# Mutating a minibinder against a DUF4303 protein

The target is a DUF4303 domain-containing protein from Flavobacteriaceae.

Target sequence: MNTNFNFEVLKSKIEFAVKTCFKENIQKYGSDICSFALISDDGAMTVVPFTNTKTHLKKMQAQNPEHKDYYEFEPAEWFTSNGANEAFNAICKMVSLEIDNEELDFEYFRNSLFESCVEVLEKLRTEVFFQKELGENLLVQFNILDTDESKDNLIHWTKRLNDSTYVKRYQDYMTQQ

Starting binder sequence: MPSRFFRYLIRRFRRLLREYQRLQKGEEAENFEIDEDEIDPQELFILITLISRPIRRYLMRRGFRRFRRRRR

Modelled complex:
């Protein structure tokens, strides 16, 4: 286990990257933005932002009316992963370098990375950062690409990041999975 | 130099790329080539998300469950 990896530094970098990314996307898409997420891979080597827009969501739901919840609640299907690209690249390099540490407790590091992402998003939610920038409510999520992560964990993260409106709908979606 | 975990991500990309190409019926599929020595984890992750979309949509339309991850 590498006890020198500093998750407080990591969270500081993630917070800066998230704020920068969201502000850049607000400048480009304005009030069309409806969702923001951080996604990692199963190997805990990445932290990547995804942003959805009302226009993209409505288009995908109109084309796929029997799968509306899939397009709303799966960030890998969202409109763009652009924003704060250099900042997120630096985070991914920092994290992937630590993964190469042969003394690493992988499961501890993986859980700590995911918790760090959720804690940053939760902090920004509590500070009303997203809602002040956007002017309305939105979906905020953390997810893992190609996940067989427990539904309880995914629902728990969504509960920490959203009000009851989104949480109820997300729980219904995850139950149907 | 690439880590065992990074090589796992590359293998997953190659597997997904083959599935993507099958669903796109050969030559109409976009050809995604990577340089394992130059590509970084963020770029590879984004490519994986792009090529996995047709695969996820195909499985979704047929009612299959989501992919299970493999243990590392």
């Amino acid at each position: 286990m590498n006890t020198n990896f500093n998750f407080e530094v990591l969270k500081s970098k993630i917070e800066f990257a998230v704020k920068t990314c969201f502000k850049e996307n607000i400048q480009k898409y304005g009030s069309d933005i409806c969702s923001f997420a951080l996604i990692s891979d199963d190997g805990a080597m990445t932290v990547v932002p995804f942003t959805n827009t009302k226009t993209h969501l409505k288009k995908m739901q109109a084309q796929n009316p029997e799968h509306k919840d899939y397009y709303e609640f799966e960030p890998a299907e969202w409109f763009t992963s652009n924003g704060a690209n250099e900042a997120f690249n630096a985070i991914c390099k920092m994290v992937s370098l630590e993964i190469d540490n042969e003394e690493l407790d992988f499961e501890y590091f993986r859980n700590s990375l995911f918790e760090s992402c959720v804690e940053v998003l939760e902090k920004l939610r509590t500070e009303v950062f997203f809602q002040k920038e956007l002017g309305e409510n939105l979906l905020v999520q953390f997810n893992i690409l190609d996940t067989d992560e427990s539904k309880d964990n995914l629902i728990h993260w969504t509960k920490r990041l959203n009000d009851s409106t989104y949480v109820k709908r997300y729980q219904d979606y995850m139950t149907q999975q | 130099m690439p880590s065992r975990f990074f090589r796992y991500l590359i293998r997953r990309f190659r597997r997904l790329l083959r599935e993507y190409q099958r669903l796109q019926k050969g030559e109409e599929a976009e050809n995604f080539e990577i340089d394992e020595d130059e590509i970084d984890p963020q770029e590879l992750f984004i490519l994986i998300t792009l090529i996995s979309r047709p695969i996820r949509r195909y499985l979704m339309r047929r009612g299959f469950r989501r992919f299970r991850r493999r243990r590392r």

None of these binders has been made or tested; their structures and binding outcomes are all computed predictions.

## 1. R12→V + P41→H + R72→N

Problem: In the binder, R12 grazes target L145 and D146, P41 brushes target M45, T46 and S96, and R72 has no steady partner. How does this mutant fare against the parent, the best design so far?

Solution: It is predicted to fare worse, so the parent stays. H41 rests against target S96, but binder S3, F5 and L9 lose their packing against target D100, I99 and M45, respectively. The mutations may unsettle the binder's first helix.

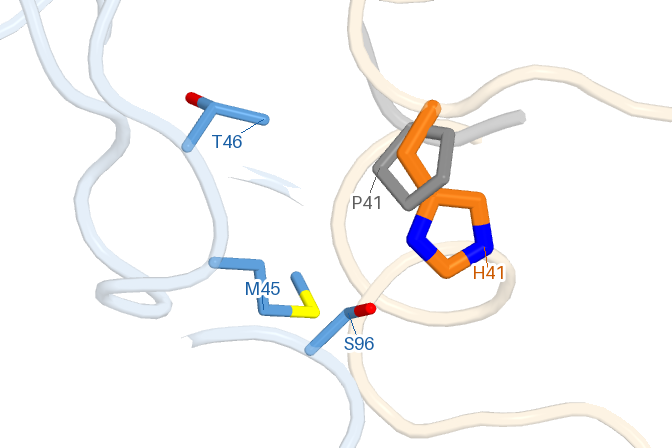
P41→H beside target M45, T46 and S96, with the old side chain gray, the new one orange and target residues blue. Dashes in these pictures mark polar contacts in a single prediction; the text follows the consensus of the predictions, so the two can differ.

## 2. L9→M + R56→P + R65→Q

Problem: Binder L9 leans on target M45, R56 skims target Y70, E74, L145 and D146, and R65 just reaches target Q177. How do these mutations rate for binding?

Solution: Very harmful, most likely, and the parent stands. The mutant has no reliable modelled placement. Proline lacks a backbone amide hydrogen and may disrupt the second helix, though its effect is not isolated.

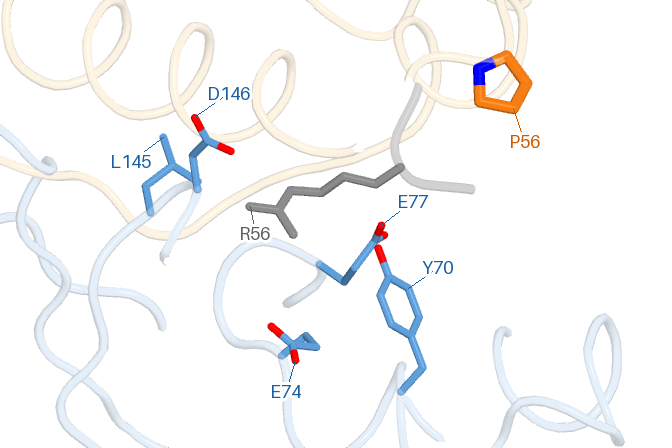
R56→P overlaid on the parent's pose, near target Y70, E74, L145 and D146.

## 3. F6→L + Y8→N + R57→E

Problem: Binder F6 lightly touches target M45, Y8 has no regular contact, and R57 forms a salt bridge with target E77. Where does this mutant land relative to the parent?

Solution: Far below it in the predictions, so it is dropped. No convincing complex emerges. Glutamate at 57 would face the negative charge of target E77, plausibly turning attraction into repulsion, though the other mutations may contribute.

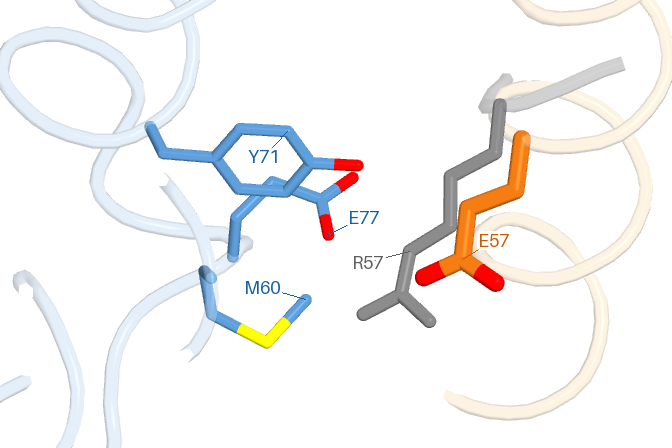
R57→E with target M60, Y71 and E77.

## 4. Y8→T + P41→Q + R61→P

Problem: Binder Y8 lacks a steady partner, P41 sits loosely by target M45, T46 and S96, and R61 grazes target H67. What is the impact on binding?

Solution: Negative, the prediction says, and the parent stays. Yet Q41 hydrogen-bonds to target S96 and the backbone of M45 and C92, while binder R56 gains bonds to target Y70 and D146. These gains don't explain the decline; a proline at 61, within the second helix, may outweigh them.

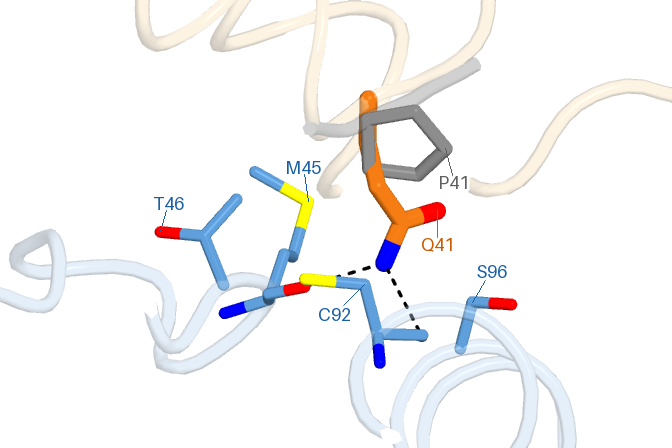
P41→Q among target M45, T46, C92 and S96.

## 5. P41→V + Q42→W + R53→K

Problem: Beside the lightly engaged P41, binder Q42 lies against target F88, N89 and C92, hydrogen-bonding to N89. Binder R53 hydrogen-bonds to the target backbone at A76 and W78 and rests against E77. How does this mutant fare?

Solution: It is predicted to fare far worse and is discarded. Its position on the target is uncertain. Lysine may fail to reproduce arginine's spread of hydrogen bonds, or tryptophan may be too bulky at 42.

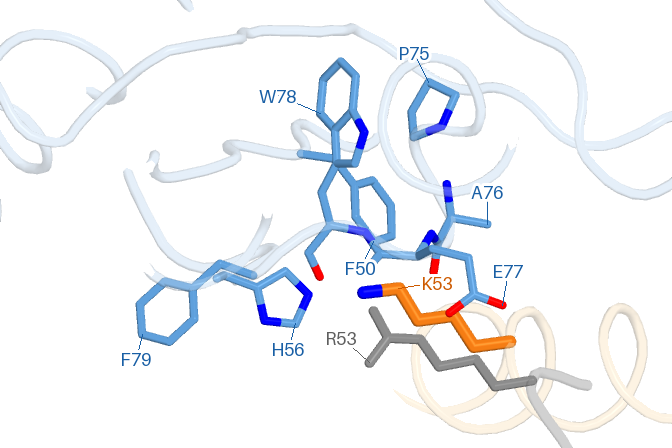
R53→K overlaid on the parent's pose, near target A76, E77 and W78.

## 6. L9→Y + I48→V + R56→I

Problem: Binder L9 contacts target M45, I48 brushes target L145, and R56 lightly meets target Y70, E74, L145 and D146. How does this combination rate?

Solution: Strongly harmful to predicted binding, so the parent remains. No dependable binding arrangement appears. Tyrosine might crowd target M45, and isoleucine removes a positive charge near two target acids, but neither cause is established.

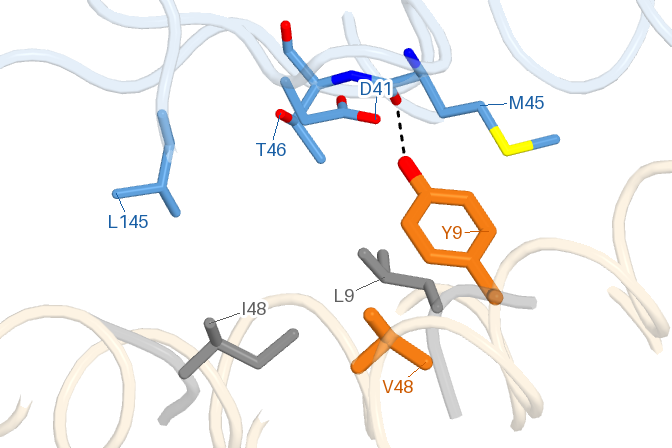
L9→Y + I48→V with target D41, M45, T46 and L145.

## 7. F6→L + M60→A + R70→K

Problem: Binder M60 nestles against target H67, Y70 and Y71, while binder F6 and R70 graze target M45 and D42, respectively. Where does this mutant land?

Solution: Below the parent, as computed, and it is set aside. A60 keeps only target Y70, L6 and K70 have no steady contacts, and binder D40 loses its hydrogen bond to target N89. Alanine is probably too short to span the aromatic cluster, which may explain part of the loss.

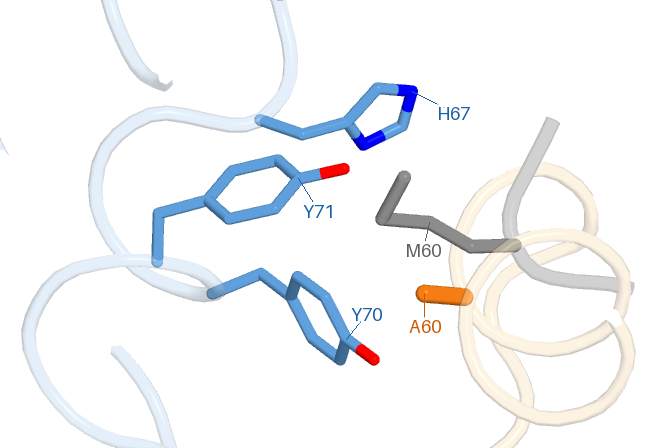
M60→A beside target H67, Y70 and Y71.

## 8. F45→N + R53→L + R69→Q

Problem: Binder F45 sits among target I39, S40, D41, T46, V48 and L145. R53 bonds to the target backbone at A76 and W78, and R69 skims target D146 and D148. What impact do these mutations have?

Solution: A large negative one is predicted, and the parent stays. The mutant cannot be placed with confidence. Asparagine probably underfills the ring's site, and leucine's side chain cannot donate hydrogen bonds; either could be costly.

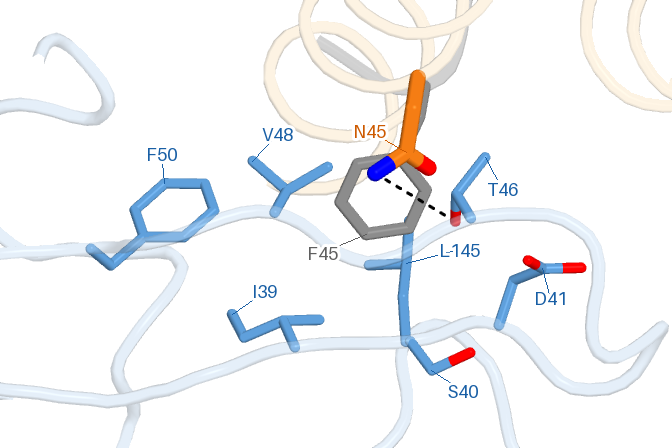
F45→N among target I39, T46, V48 and L145.

## 9. S3→N + T49→R + R72→I

Problem: Binder S3 hydrogen-bonds to target D100, T49 rests on target F50 and L145, and R72 has no lasting contact. How does this mutant fare against the parent?

Solution: Far worse, by prediction, so it is dropped. N3 loses the hydrogen bond, as does binder D40 with target N89. R49 keeps threonine's contacts and bonds to the target backbone at A76 and W78. Binder R53 already uses that site, so a second arginine may bring crowding and unwelcome charge beside a hydrophobic patch.

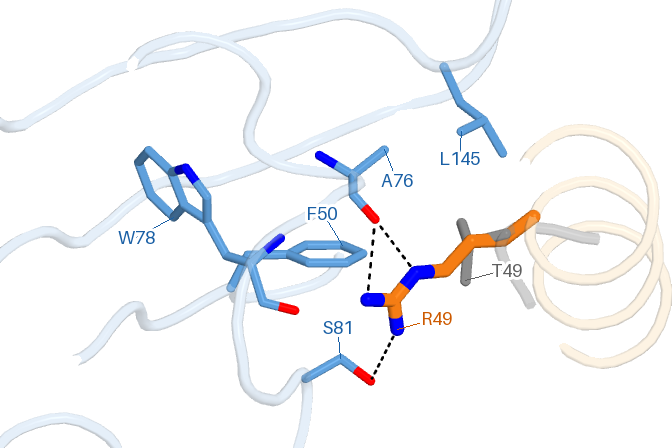
T49→R with target F50, A76, W78 and L145.

## 10. Q42→F + T49→I + F67→P

Problem: Binder Q42 meets target F88 and C92 and hydrogen-bonds to N89. T49 contacts target F50 and L145, and F67 brushes target D146 and T147. How do these mutations rate?

Solution: Beneficial, according to the prediction, and this mutant becomes the parent. F42 gives up the hydrogen bonds but adds target V48 and N85 to its neighbours, while I49 adds target I39 and A76. Binder I46 now meets target V48, and R56 forms a salt bridge with target D146.

Better filling of a largely hydrophobic surface is the likely reason, perhaps without tryptophan's excess bulk at 42 or arginine's charge at 49. No single mutation can take the credit.

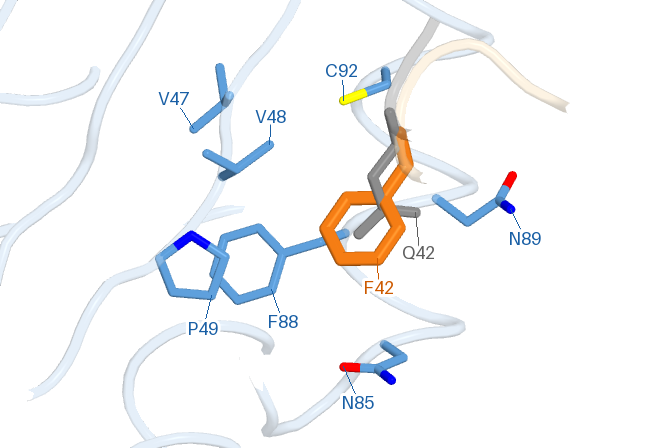
Q42→F among target V48, N85, F88, N89 and C92.

## 11. F5→W

Problem: Binder F5, in the first helix, lies against target M45 and I99. Where does the tryptophan mutant land relative to the parent?

Solution: Above it in predicted binding, so W5 is carried forward. It keeps target M45 and trades I99 for S96, while binder R68 gains contact with target D148. This lone mutation owns the gain, perhaps because the broader ring fits better between target M45 and the helix carrying S96.

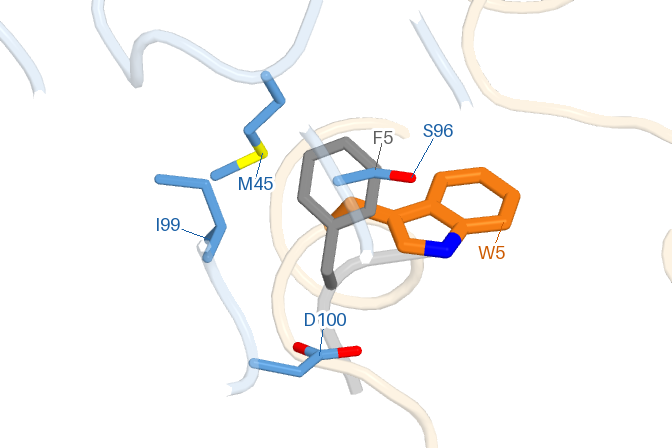
F5→W beside target M45, S96, I99 and D100.

## 12. R12→E + E38→N + D40→T

Problem: In the current parent, R12 forms a salt bridge with target D146, E38 has no steady partner, and D40 hydrogen-bonds to target N89 and touches K93. What is the impact of replacing them?

Solution: Positive, most likely, and all three mutations are kept. In the model, T40 retains the hydrogen bond and nestles against target N89, while E12 and N38 make no consistent target contact. Threonine may fit more snugly, but the contacts don't fully explain a gain that sacrifices a salt bridge.

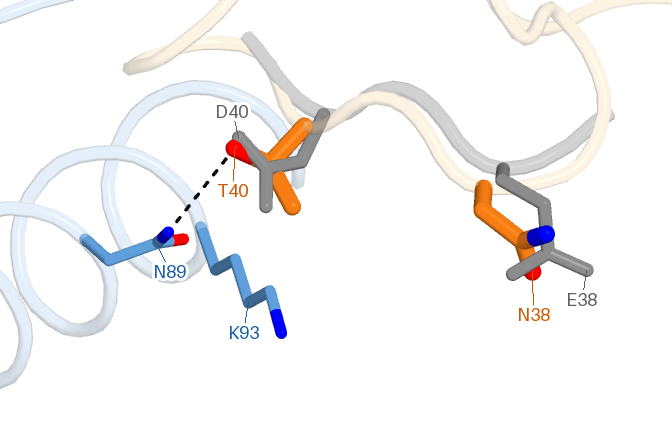
D40→T + E38→N with target N89 and K93.

## 13. R66→Y

Problem: Binder R66, in the tail, touches target Q177 and sits near the like charge of target K151. How does the tyrosine mutant fare?

Solution: It is predicted to fare far worse, so R66 stays. No trustworthy pose remains, which the local contacts don't explain, since removing a repulsion might be expected to help. The tail's positive charge may matter at longer range against this acidic target.

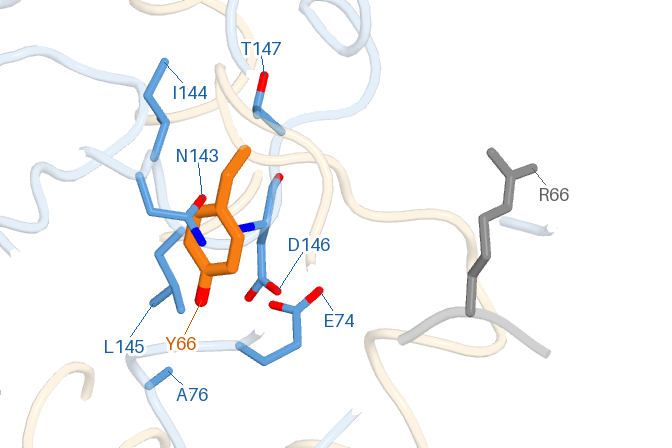
R66→Y overlaid on the parent's pose, with target E74, L145, D146 and T147.

## 14. R4→K + R53→E + R66→Q

Problem: Binder R4 lies against target I99 and D100, with a backbone hydrogen bond to the latter. R53 bonds to the target backbone at A76 and W78 beside E77, and R66 touches target Q177. How does this set rate?

Solution: Severely harmful, as computed, and the parent stands. The mutant finds no clear placement. Glutamate at 53 cannot donate arginine's hydrogen bonds and probably repels target E77, though losing R66 could also be responsible.

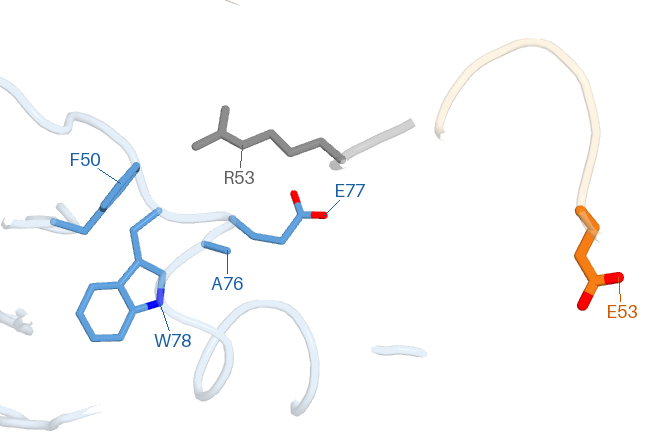
R53→E overlaid on the parent's pose, near target F50, A76, E77 and W78.

## 15. E43→D + R53→Y + R57→N

Problem: Binder E43 grazes target N89, R53 holds the target backbone on either side of E77, and R57 pairs with that glutamate's charge. Where does this mutant land?

Solution: Far below the parent in the predictions, so it is discarded. The modelled complex is too uncertain to read. Removing both arginines probably strips this acidic site of its charge partners and hydrogen-bond donors.

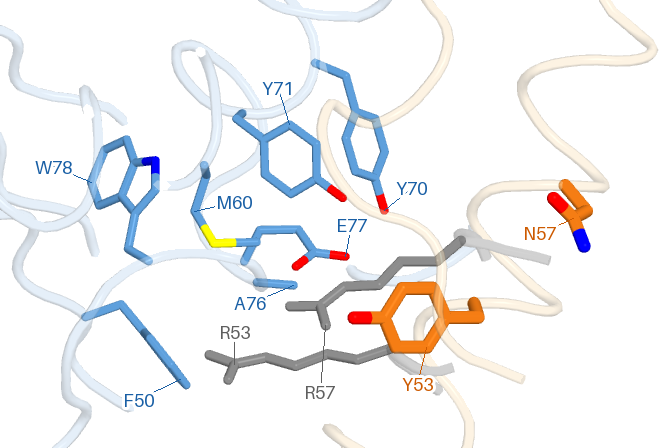
R53→Y + R57→N with target Y71, A76, E77 and W78.

## 16. Y8→S + T40→Q + F45→S

Problem: Binder Y8 now rests on target G43 and M45, T40 bonds to target N89, and F45 fills the site around target I39, T46, V48 and L145. What impact do these mutations have?

Solution: A strongly negative one is expected, and the parent stays. Q40 keeps the hydrogen bond, but S8 only brushes target M45 and S45 retains just target T46. Binder P41 also loses its packing against target C92 and S96. Replacing aromatic rings with serines probably leaves gaps in the interface.

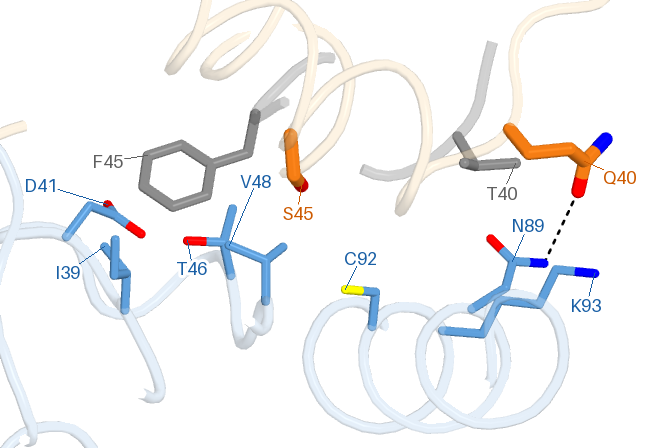
F45→S + T40→Q with target I39, T46, V48 and N89.

## What this target wants from a binder

The best design is mutant 12, predicted to bind far better than the start. It carries F5→W + R12→E + E38→N + D40→T + Q42→F + T49→I + F67→P.

Final binder sequence: MPSRWFRYLIREFRRLLREYQRLQKGEEAENFEIDEDNITPFELFILIILISRPIRRYLMRRGFRRPRRRRR

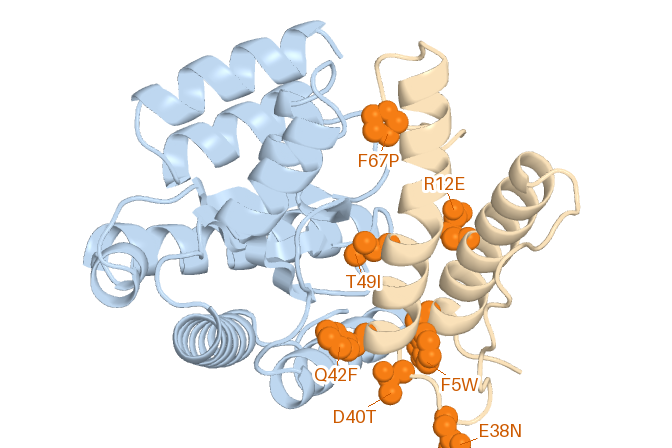
The final complex, with the target pale blue, the binder pale orange and side chains that differ from the start as orange spheres.

The predictions favor a hydrophobic face on the binder's second helix: phenylalanines at 42 and 45 and isoleucine at 49, covering target I39, V48, F50, F88 and L145. On the first helix, they favor tryptophan at 5, which joins Y8 against target M45. Binder T40 supplies a compact hydrogen-bonding partner for target N89.

Around this core, the favored designs keep arginines: R53 for the target backbone at A76 and W78, R56 for target E74 and D146, R57 for target E77, and R66 in the tail. Binder M60 offers a long, flexible side chain to target H67, Y70 and Y71.

The predictions argue against small polar residues at 45, charge at 49, prolines at 56 or 61, shortening M60, and replacing those arginines. Only F5→W and R66→Y are tried alone, so the other preferences are inferred from combined mutations.